# Fitting a minibinder to a Dialister nucleotidyltransferase

A valine on one helix of the target, a nucleotidyltransferase from Dialister, stood out at the binding site: all three helices of the starting design, an 88-residue minibinder, touched it. Other nonpolar side chains lay nearby, bordered by polar and charged ones. All structures and binding effects described here were computed, and none was measured in a laboratory.

Target sequence: MTKFENFNKTLRNLEEMNRVNPPYDVVVTAGLCSLFAQCFEQAWRAMKEYLTQKGWKEAETASPRQTLKIASEAGLIRDEANWLKAMKDRSLELYVFRQEVADTLIADTCNIFLPLFRDLREELEKRYGN

Starting binder sequence: SAEVEFLVNVAENFADPPMDDLDLARSLLRYHQFATAYYAKKIKELEAAPDAGSEPTAKARRESKILLKAFSKGAKKLKKRIKEAEAS

Predicted complex (target, then binder):
Amino acid sequence: MTKFENFNKTLRNLEEMNRVNPPYDVVVTAGLCSLFAQCFEQAWRAMKEYLTQKGWKEAETASPRQTLKIASEAGLIRDEANWLKAMKDRSLELYVFRQEVADTLIADTCNIFLPLFRDLREELEKRYGN
Amino acid sequence: SAEVEFLVNVAENFADPPMDDLDLARSLLRYHQFATAYYAKKIKELEAAPDAGSEPTAKARRESKILLKAFSKGAKKLKKRIKEAEAS
């Protein structure tokens, strides 16, 4: 399965968050935070795969941060600052159940990161000829 | 309910991760085990509640049993898949 296919799968799973509303029980909270983290992980790997295939040799060994920079230069993403925020937020220790951190992450996922992931899916679909 | 449907879907989807990332698979196993324990405890609490016979409590108990079954099944699937991947 390609990285783009994995990204699409994790994004479809994350989009199901619109079926649940706060307040969340702890299992829903942990599940939503994990969905975000999985979707971000597959998003930057999908960018890296595309950029490598298109001849951006730097992308082949790039870190997540370097991948976001190259993706911005290549026009895959426009809002590098919020992508960098997503990158920092995916490193939070979600299984410790810090309520204020989890609540903030879920709200940011709904209002900020989900639109970014949807924009990336659309851009990659365009570039792969869909 | 929409929350129950969401969590059943989560339990099923998280049991089928890319197996080239064993750290992720092990993390998702821990999540399934946590959820299994959480709903097993919730069922016992609902059975012991003063209002255990009321419809809201009975509904919550039925929903918790559905979720317990889903996460337990997912944990068993993940354990098998991780064991197979480690043996490769």

That valine was the target's Val27. Each mutant was made from the best design so far and compared with it, and every replacement was in the binder.

## Mutant 1: D21S

D21S was expected to weaken binding. The binder's loop residue Asp21 had no lasting partner, and serine only grazed the target's Glu41 and Arg45. Elsewhere, binder Pro18 gained contact with target Gln42, while binder Tyr39 lost its hydrogen bond to target Asp25. These shifts did not clearly explain the decline, and the starting design was kept.

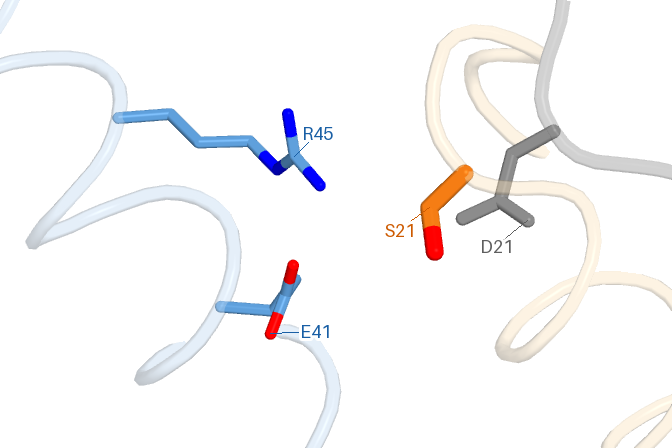
D21S near target Glu41 and Arg45, with the old side chain in gray, the new one in orange and target residues in blue. Throughout, dashed lines are the polar contacts of just the one model drawn; the discussion ignores those that don't recur across predictions.

## Mutant 2: D16N and Y31F

On this prediction, D16N with Y31F would make binding weaker. Removing the charge at position 16, in helix 1, broke a salt bridge to target Lys9. In helix 2, Phe31 still covered the target's Val27, Ala30 and Gly31, but lacked the hydroxyl needed to hydrogen-bond to the Val27 backbone. Either polar loss could have mattered, and neither replacement was kept.

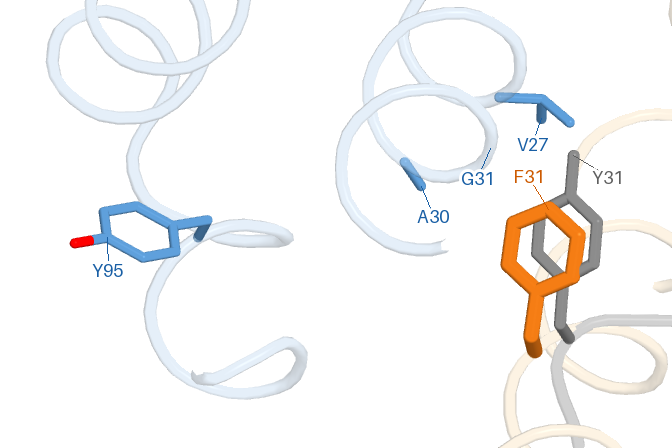
Y31F beside target Val27, Ala30, Gly31 and Tyr95.

## Mutant 3: F6M

With F6M, predicted binding moved sharply downward. Phe6, in helix 1, had rested against the target's Glu16, Val20, Leu32 and Leu35. Methionine reached target Met17 and Val20 but neither leucine, and the binder's Glu3, Leu7 and Phe14 also lost contacts. A flexible chain, although hydrophobic, apparently could not fill this space as a broad ring did.

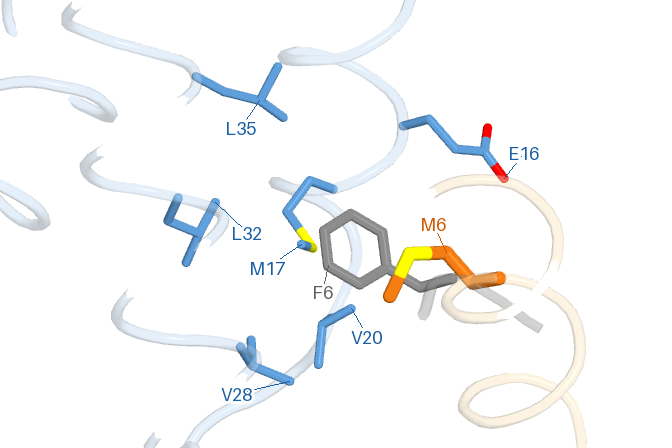
F6M among target Glu16, Met17, Val20, Leu32 and Leu35.

## Mutant 4: F14L and F34V

F14L with F34V was expected to weaken binding. In helix 1, Leu14 kept contact with target Leu35 but gave up Ser34 and Gln38. In helix 2, Val34 no longer reached the target's Val26, Val27 or Phe97. Both smaller side chains probably buried less surface, though their effects could not be separated. Both rings were retained.

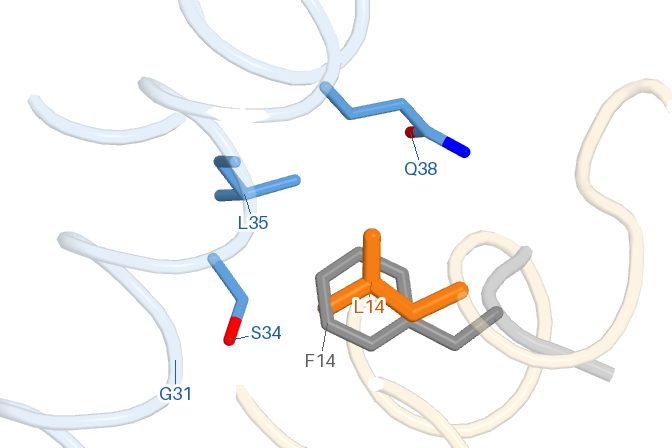
F14L beside target Gly31, Ser34, Leu35 and Gln38.

## Mutant 5: F14I

On this prediction, F14I alone would make binding weaker. Isoleucine held the target's Ser34 and Leu35 but, like leucine, missed Gln38. New contacts elsewhere, including a salt bridge from binder Asp20 to target Arg45, came with losses at binder Leu24 and Tyr39. Position 14 seemed to benefit from the longer reach of phenylalanine.

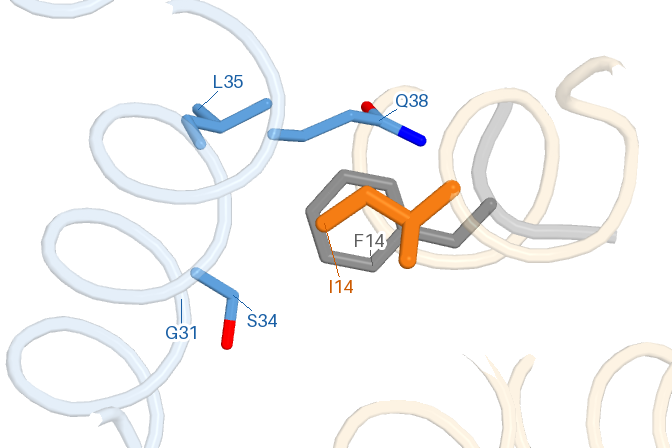
F14I beside target Gly31, Ser34, Leu35 and Gln38.

## Mutant 6: A35F

For A35F, the direction of predicted binding was steeply downward. Ala35, in helix 2, had set its methyl group against target Val27. The mutant could not be placed reliably on the target, so its contacts were unknown. A likely explanation was that a ring found no room where the proteins approached so closely.

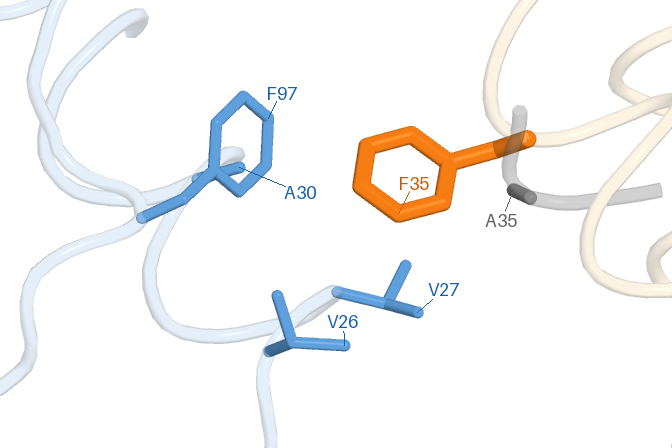
A35F with target Val26, Val27, Ala30 and Phe97.

## Mutant 7: N13D and K69R

N13D with K69R was expected to leave binding about as it was. The binder's Asp13, in helix 1, preserved the hydrogen bond to the target's Asn13 and added a salt bridge to target Lys9. Position 69, in helix 3, made no steady contact either way, and binder Leu7 lost touch with target Val27. Surface salt bridges often add little because their charges must shed water, which may have applied here. The pair was not adopted.

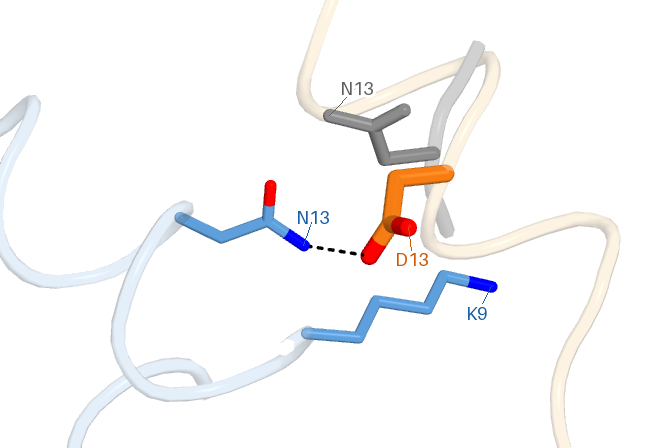
N13D facing the target's Lys9 and Asn13.

## Mutant 8: F6N

On this prediction, F6N would make binding much weaker. Asparagine hydrogen-bonded to the backbone of target Glu16 but abandoned the target's Val20, Leu32 and Leu35. A polar bond was apparently poor compensation for uncovering this hydrophobic patch, and Phe6 stayed.

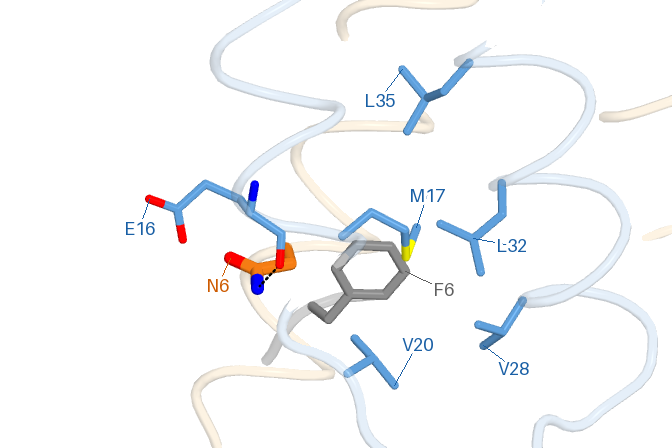
F6N among target Glu16, Val20, Leu32 and Leu35.

## Mutant 9: E5A and V10R

Together, E5A and V10R sent predicted binding far downward. Both lay in helix 1. Ala5 lost the salt bridge to target Arg19, and whereas Val10 had brushed target Leu35, Arg10 lay against target Asn13. The binder's Phe6 and Phe14 lost contact with target Leu35 and Ser34, respectively. A long, charged residue between these rings may have unsettled them, but the lost bridge could also have contributed.

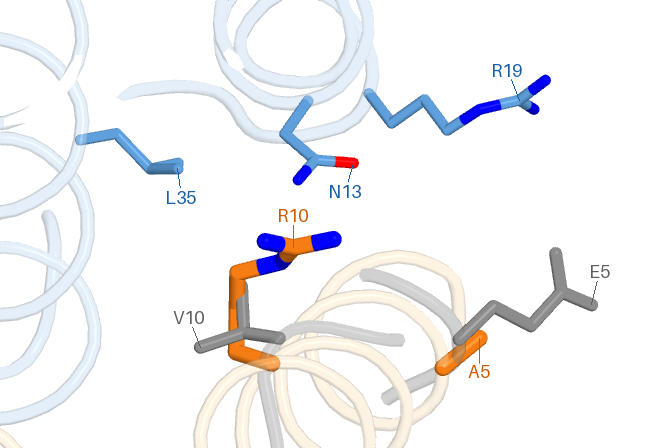
V10R and E5A with target Asn13, Arg19 and Leu35.

## Mutant 10: Y31I and Y38W

Y31I with Y38W was expected to weaken binding greatly. In helix 2, Ile31 kept target Ala30 but traded the target's Val27 and Gly31 for Leu92 and Val96, forfeiting the backbone hydrogen bond. Trp38 covered target Val26 and Val27 as tyrosine had. The contacts cast more suspicion on position 31, although neither replacement was tested alone. The starting design remained the best so far.

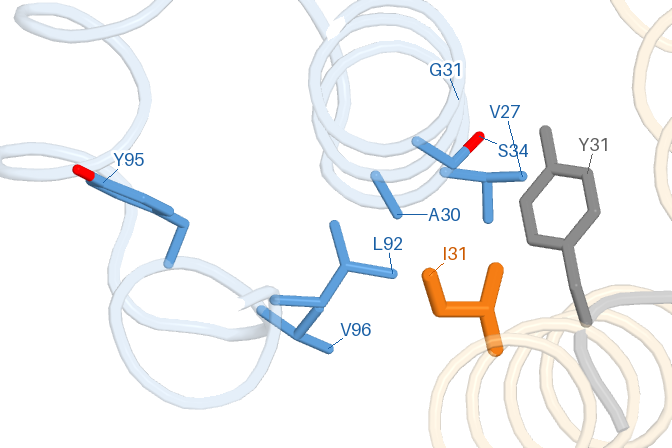
Y31I among target Val27, Ala30, Gly31, Leu92 and Val96.

## Mutant 11: P17A

On this prediction, P17A would make binding stronger. The loop residue Pro17 had made no steady contact, and alanine only skimmed target Gln38. Nearby, however, binder Pro18 settled against target Asn6, and binder Asp20 gained a hydrogen bond to target Gln42 and a backbone hydrogen bond to target Arg45. Binder Tyr39 lost its bond to target Asp25. Removing proline's backbone constraint may have let the loop fit better. P17A was carried forward.

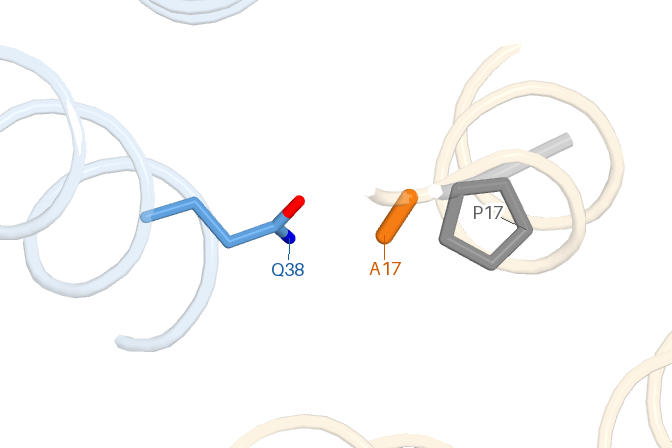
P17A near target Gln38.

## Mutant 12: E5A and F6Y

With E5A and F6Y, predicted binding went downward from the P17A design. Ala5 again gave up the salt bridge to target Arg19. Tyr6 hydrogen-bonded to the backbone of target Asn13 and lay against the target's Glu16, Met17, Arg19 and Val20. Like methionine and asparagine, it left target Leu32 and Leu35, which suggested a shared cost, though E5A might have played a part. Neither was kept.

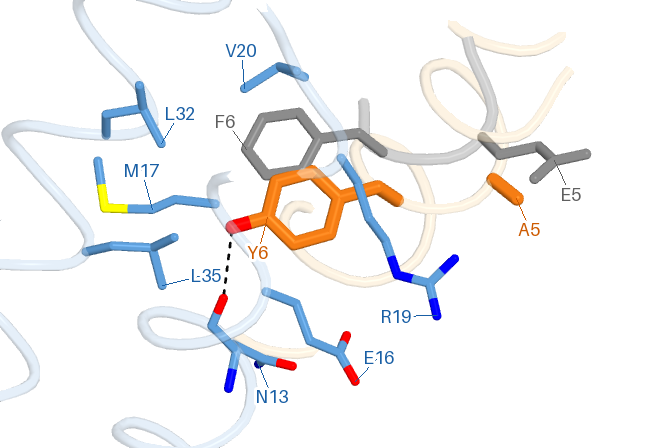
F6Y and E5A with target Asn13, Glu16, Arg19, Val20, Leu32 and Leu35.

## Mutant 13: R30A and A35L

R30A with A35L was expected to weaken binding severely. In helix 2, Arg30 had only brushed target Tyr95, while Ala35 had sat against target Val27. No trustworthy arrangement emerged for the mutant. Crowding at position 35 would agree with the A35F result, but an effect of R30A could not be excluded.

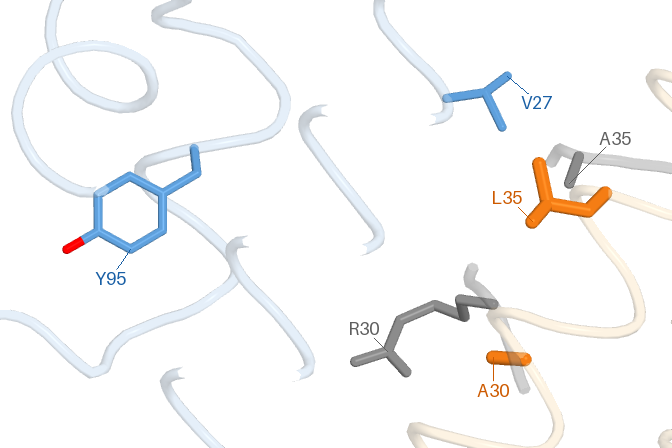
A35L and R30A with target Val27 and Tyr95.

## Mutant 14: L24S and Y39H

On this prediction, L24S with Y39H would make binding stronger. In helix 2, Leu24 had leaned on the target's polar Gln38 and Glu41, whereas serine hydrogen-bonded to that glutamine. Farther along, His39 only grazed target Val27, on which tyrosine had rested. Binder Asp20 lost its hydrogen bonds to target Gln42 and Arg45. A polar residue plausibly suited the surroundings of position 24, but the gain could be assigned only to the pair. Both joined P17A in the best design so far.

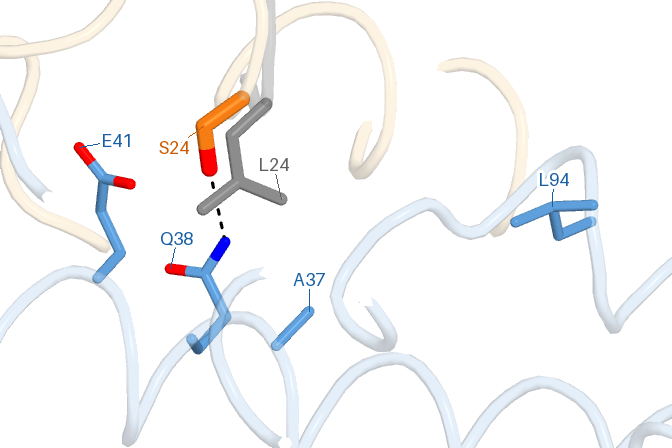
L24S beside target Ala37, Gln38, Glu41 and Leu94.

## Mutant 15: A35M

For A35M, predicted binding turned sharply downward. The snug contact of alanine with target Val27 gave way to a complex that could not be modelled with confidence. Even a flexible, unbranched side chain fared poorly, which pointed to size as the difficulty.

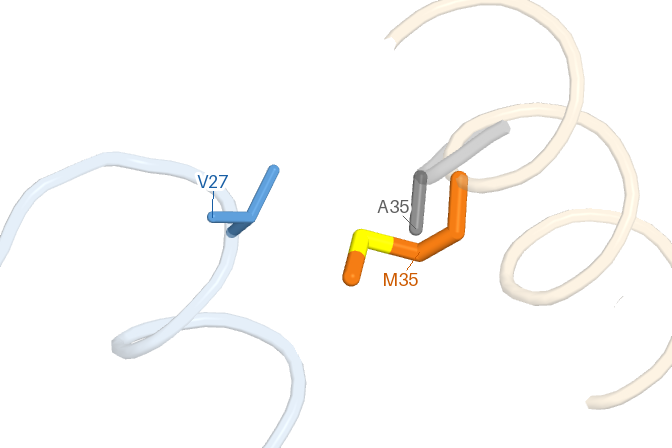
A35M next to target Val27.

## Mutant 16: P18I and A35L

P18I with A35L was expected to weaken binding greatly. The loop's Pro18 had touched target Asn6, and Ala35 target Val27, but the mutant's placement was too uncertain to read new contacts. Because every enlargement of position 35 had ended this way, the result said little about Ile18. Both replacements were discarded.

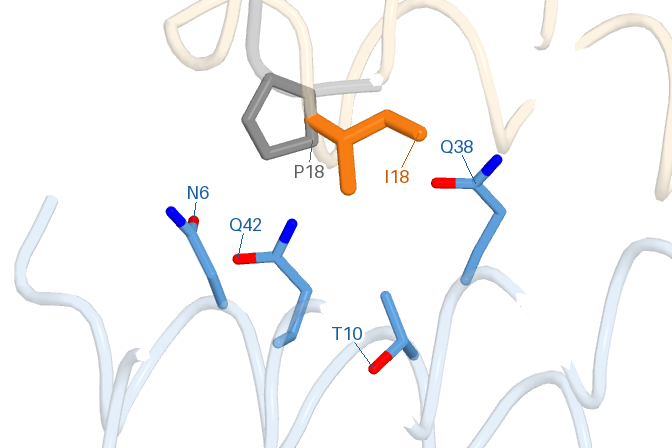
P18I with target Asn6, Thr10, Gln38 and Gln42.

## Mutant 17: S24R

On this prediction, S24R would make binding little different. Arginine preserved the hydrogen bond to target Gln38, lay against target Ala37 and formed a salt bridge with target Glu93. The cost of immobilizing and desolvating a long, charged side chain may have offset the additions. Ser24 was retained.

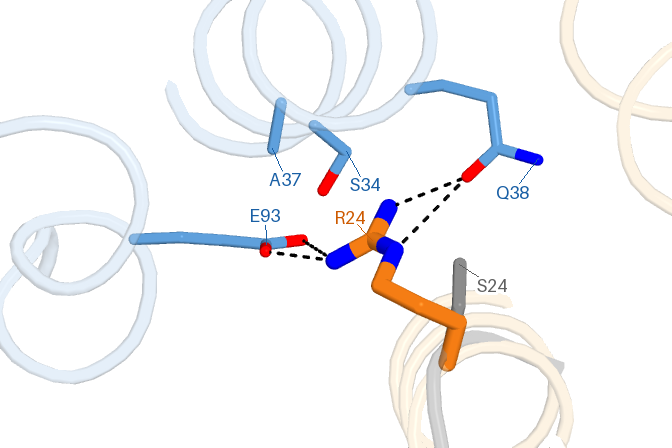
S24R among target Ser34, Ala37, Gln38 and Glu93.

## Mutant 18: A17K and Y38K

With A17K and Y38K, predicted binding showed no clear movement either way. In the loop, Lys17 skimmed target Gln38 as alanine had, and binder Asp20 regained its hydrogen bond to target Gln42. The binder's Lys38 still covered target Val26 and Val27, perhaps because its hydrocarbon stem could stand in for the ring. Neither replacement was carried forward.

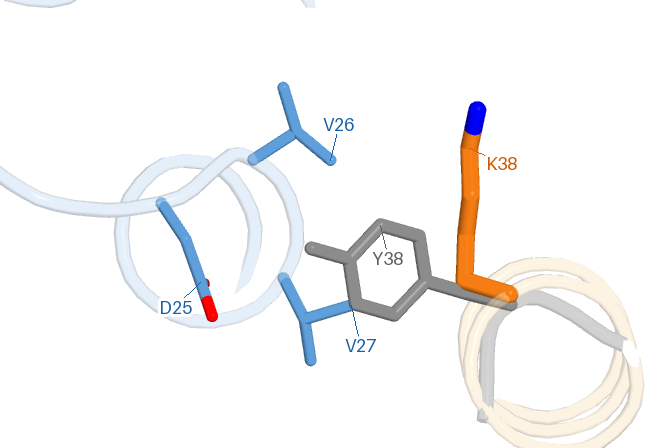
Y38K beside target Asp25, Val26 and Val27.

## The final design and what the target wanted

The best design overall was mutant 14, carrying P17A, L24S and Y39H. It was predicted to bind better than the starting design, and its interface was modelled with confidence.

Final binder sequence: SAEVEFLVNVAENFADAPMDDLDSARSLLRYHQFATAYHAKKIKELEAAPDAGSEPTAKARRESKILLKAFSKGAKKLKKRIKEAEAS

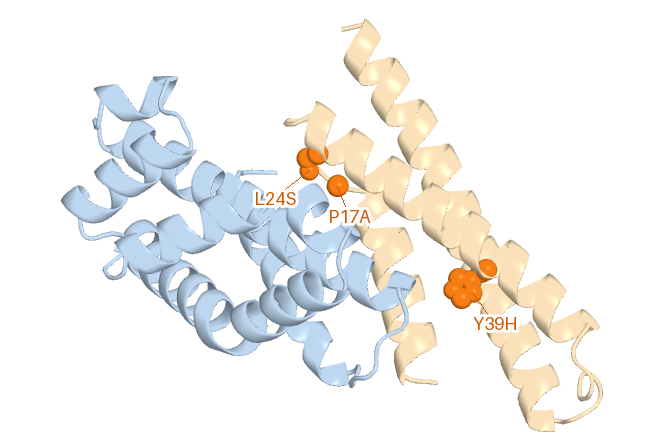
The whole final complex, with the target in pale blue, the binder in pale orange and the side chains changed by P17A, L24S and Y39H as orange spheres.

The predictions favored a close hydrophobic fit around target Val27, supplied by the binder's Leu7, Tyr31, Phe34, Ala35, Tyr38 and Phe71. They called for a small side chain at binder position 35, where phenylalanine, methionine and, in paired replacements, leucine all fared very poorly. Binder Tyr31, with its hydrogen bond to the target backbone, and Phe34 seemed worth preserving, though each was changed only in a pair. Binder position 38 accepted lysine in one paired test.

On helix 1, the predictions favored phenylalanine at positions 6 and 14, spanning the patch around target Leu35. Smaller or more polar residues at position 6, and aliphatic ones at position 14, were best avoided, as perhaps was arginine at position 10.

At the polar edge, they favored alanine over proline at binder position 17, and serine or arginine served about equally at position 24 as a hydrogen-bond partner for target Gln38. Added salt bridges brought no clear predicted gain, so the predictions gave priority to preserving the rings and the close fit of the core.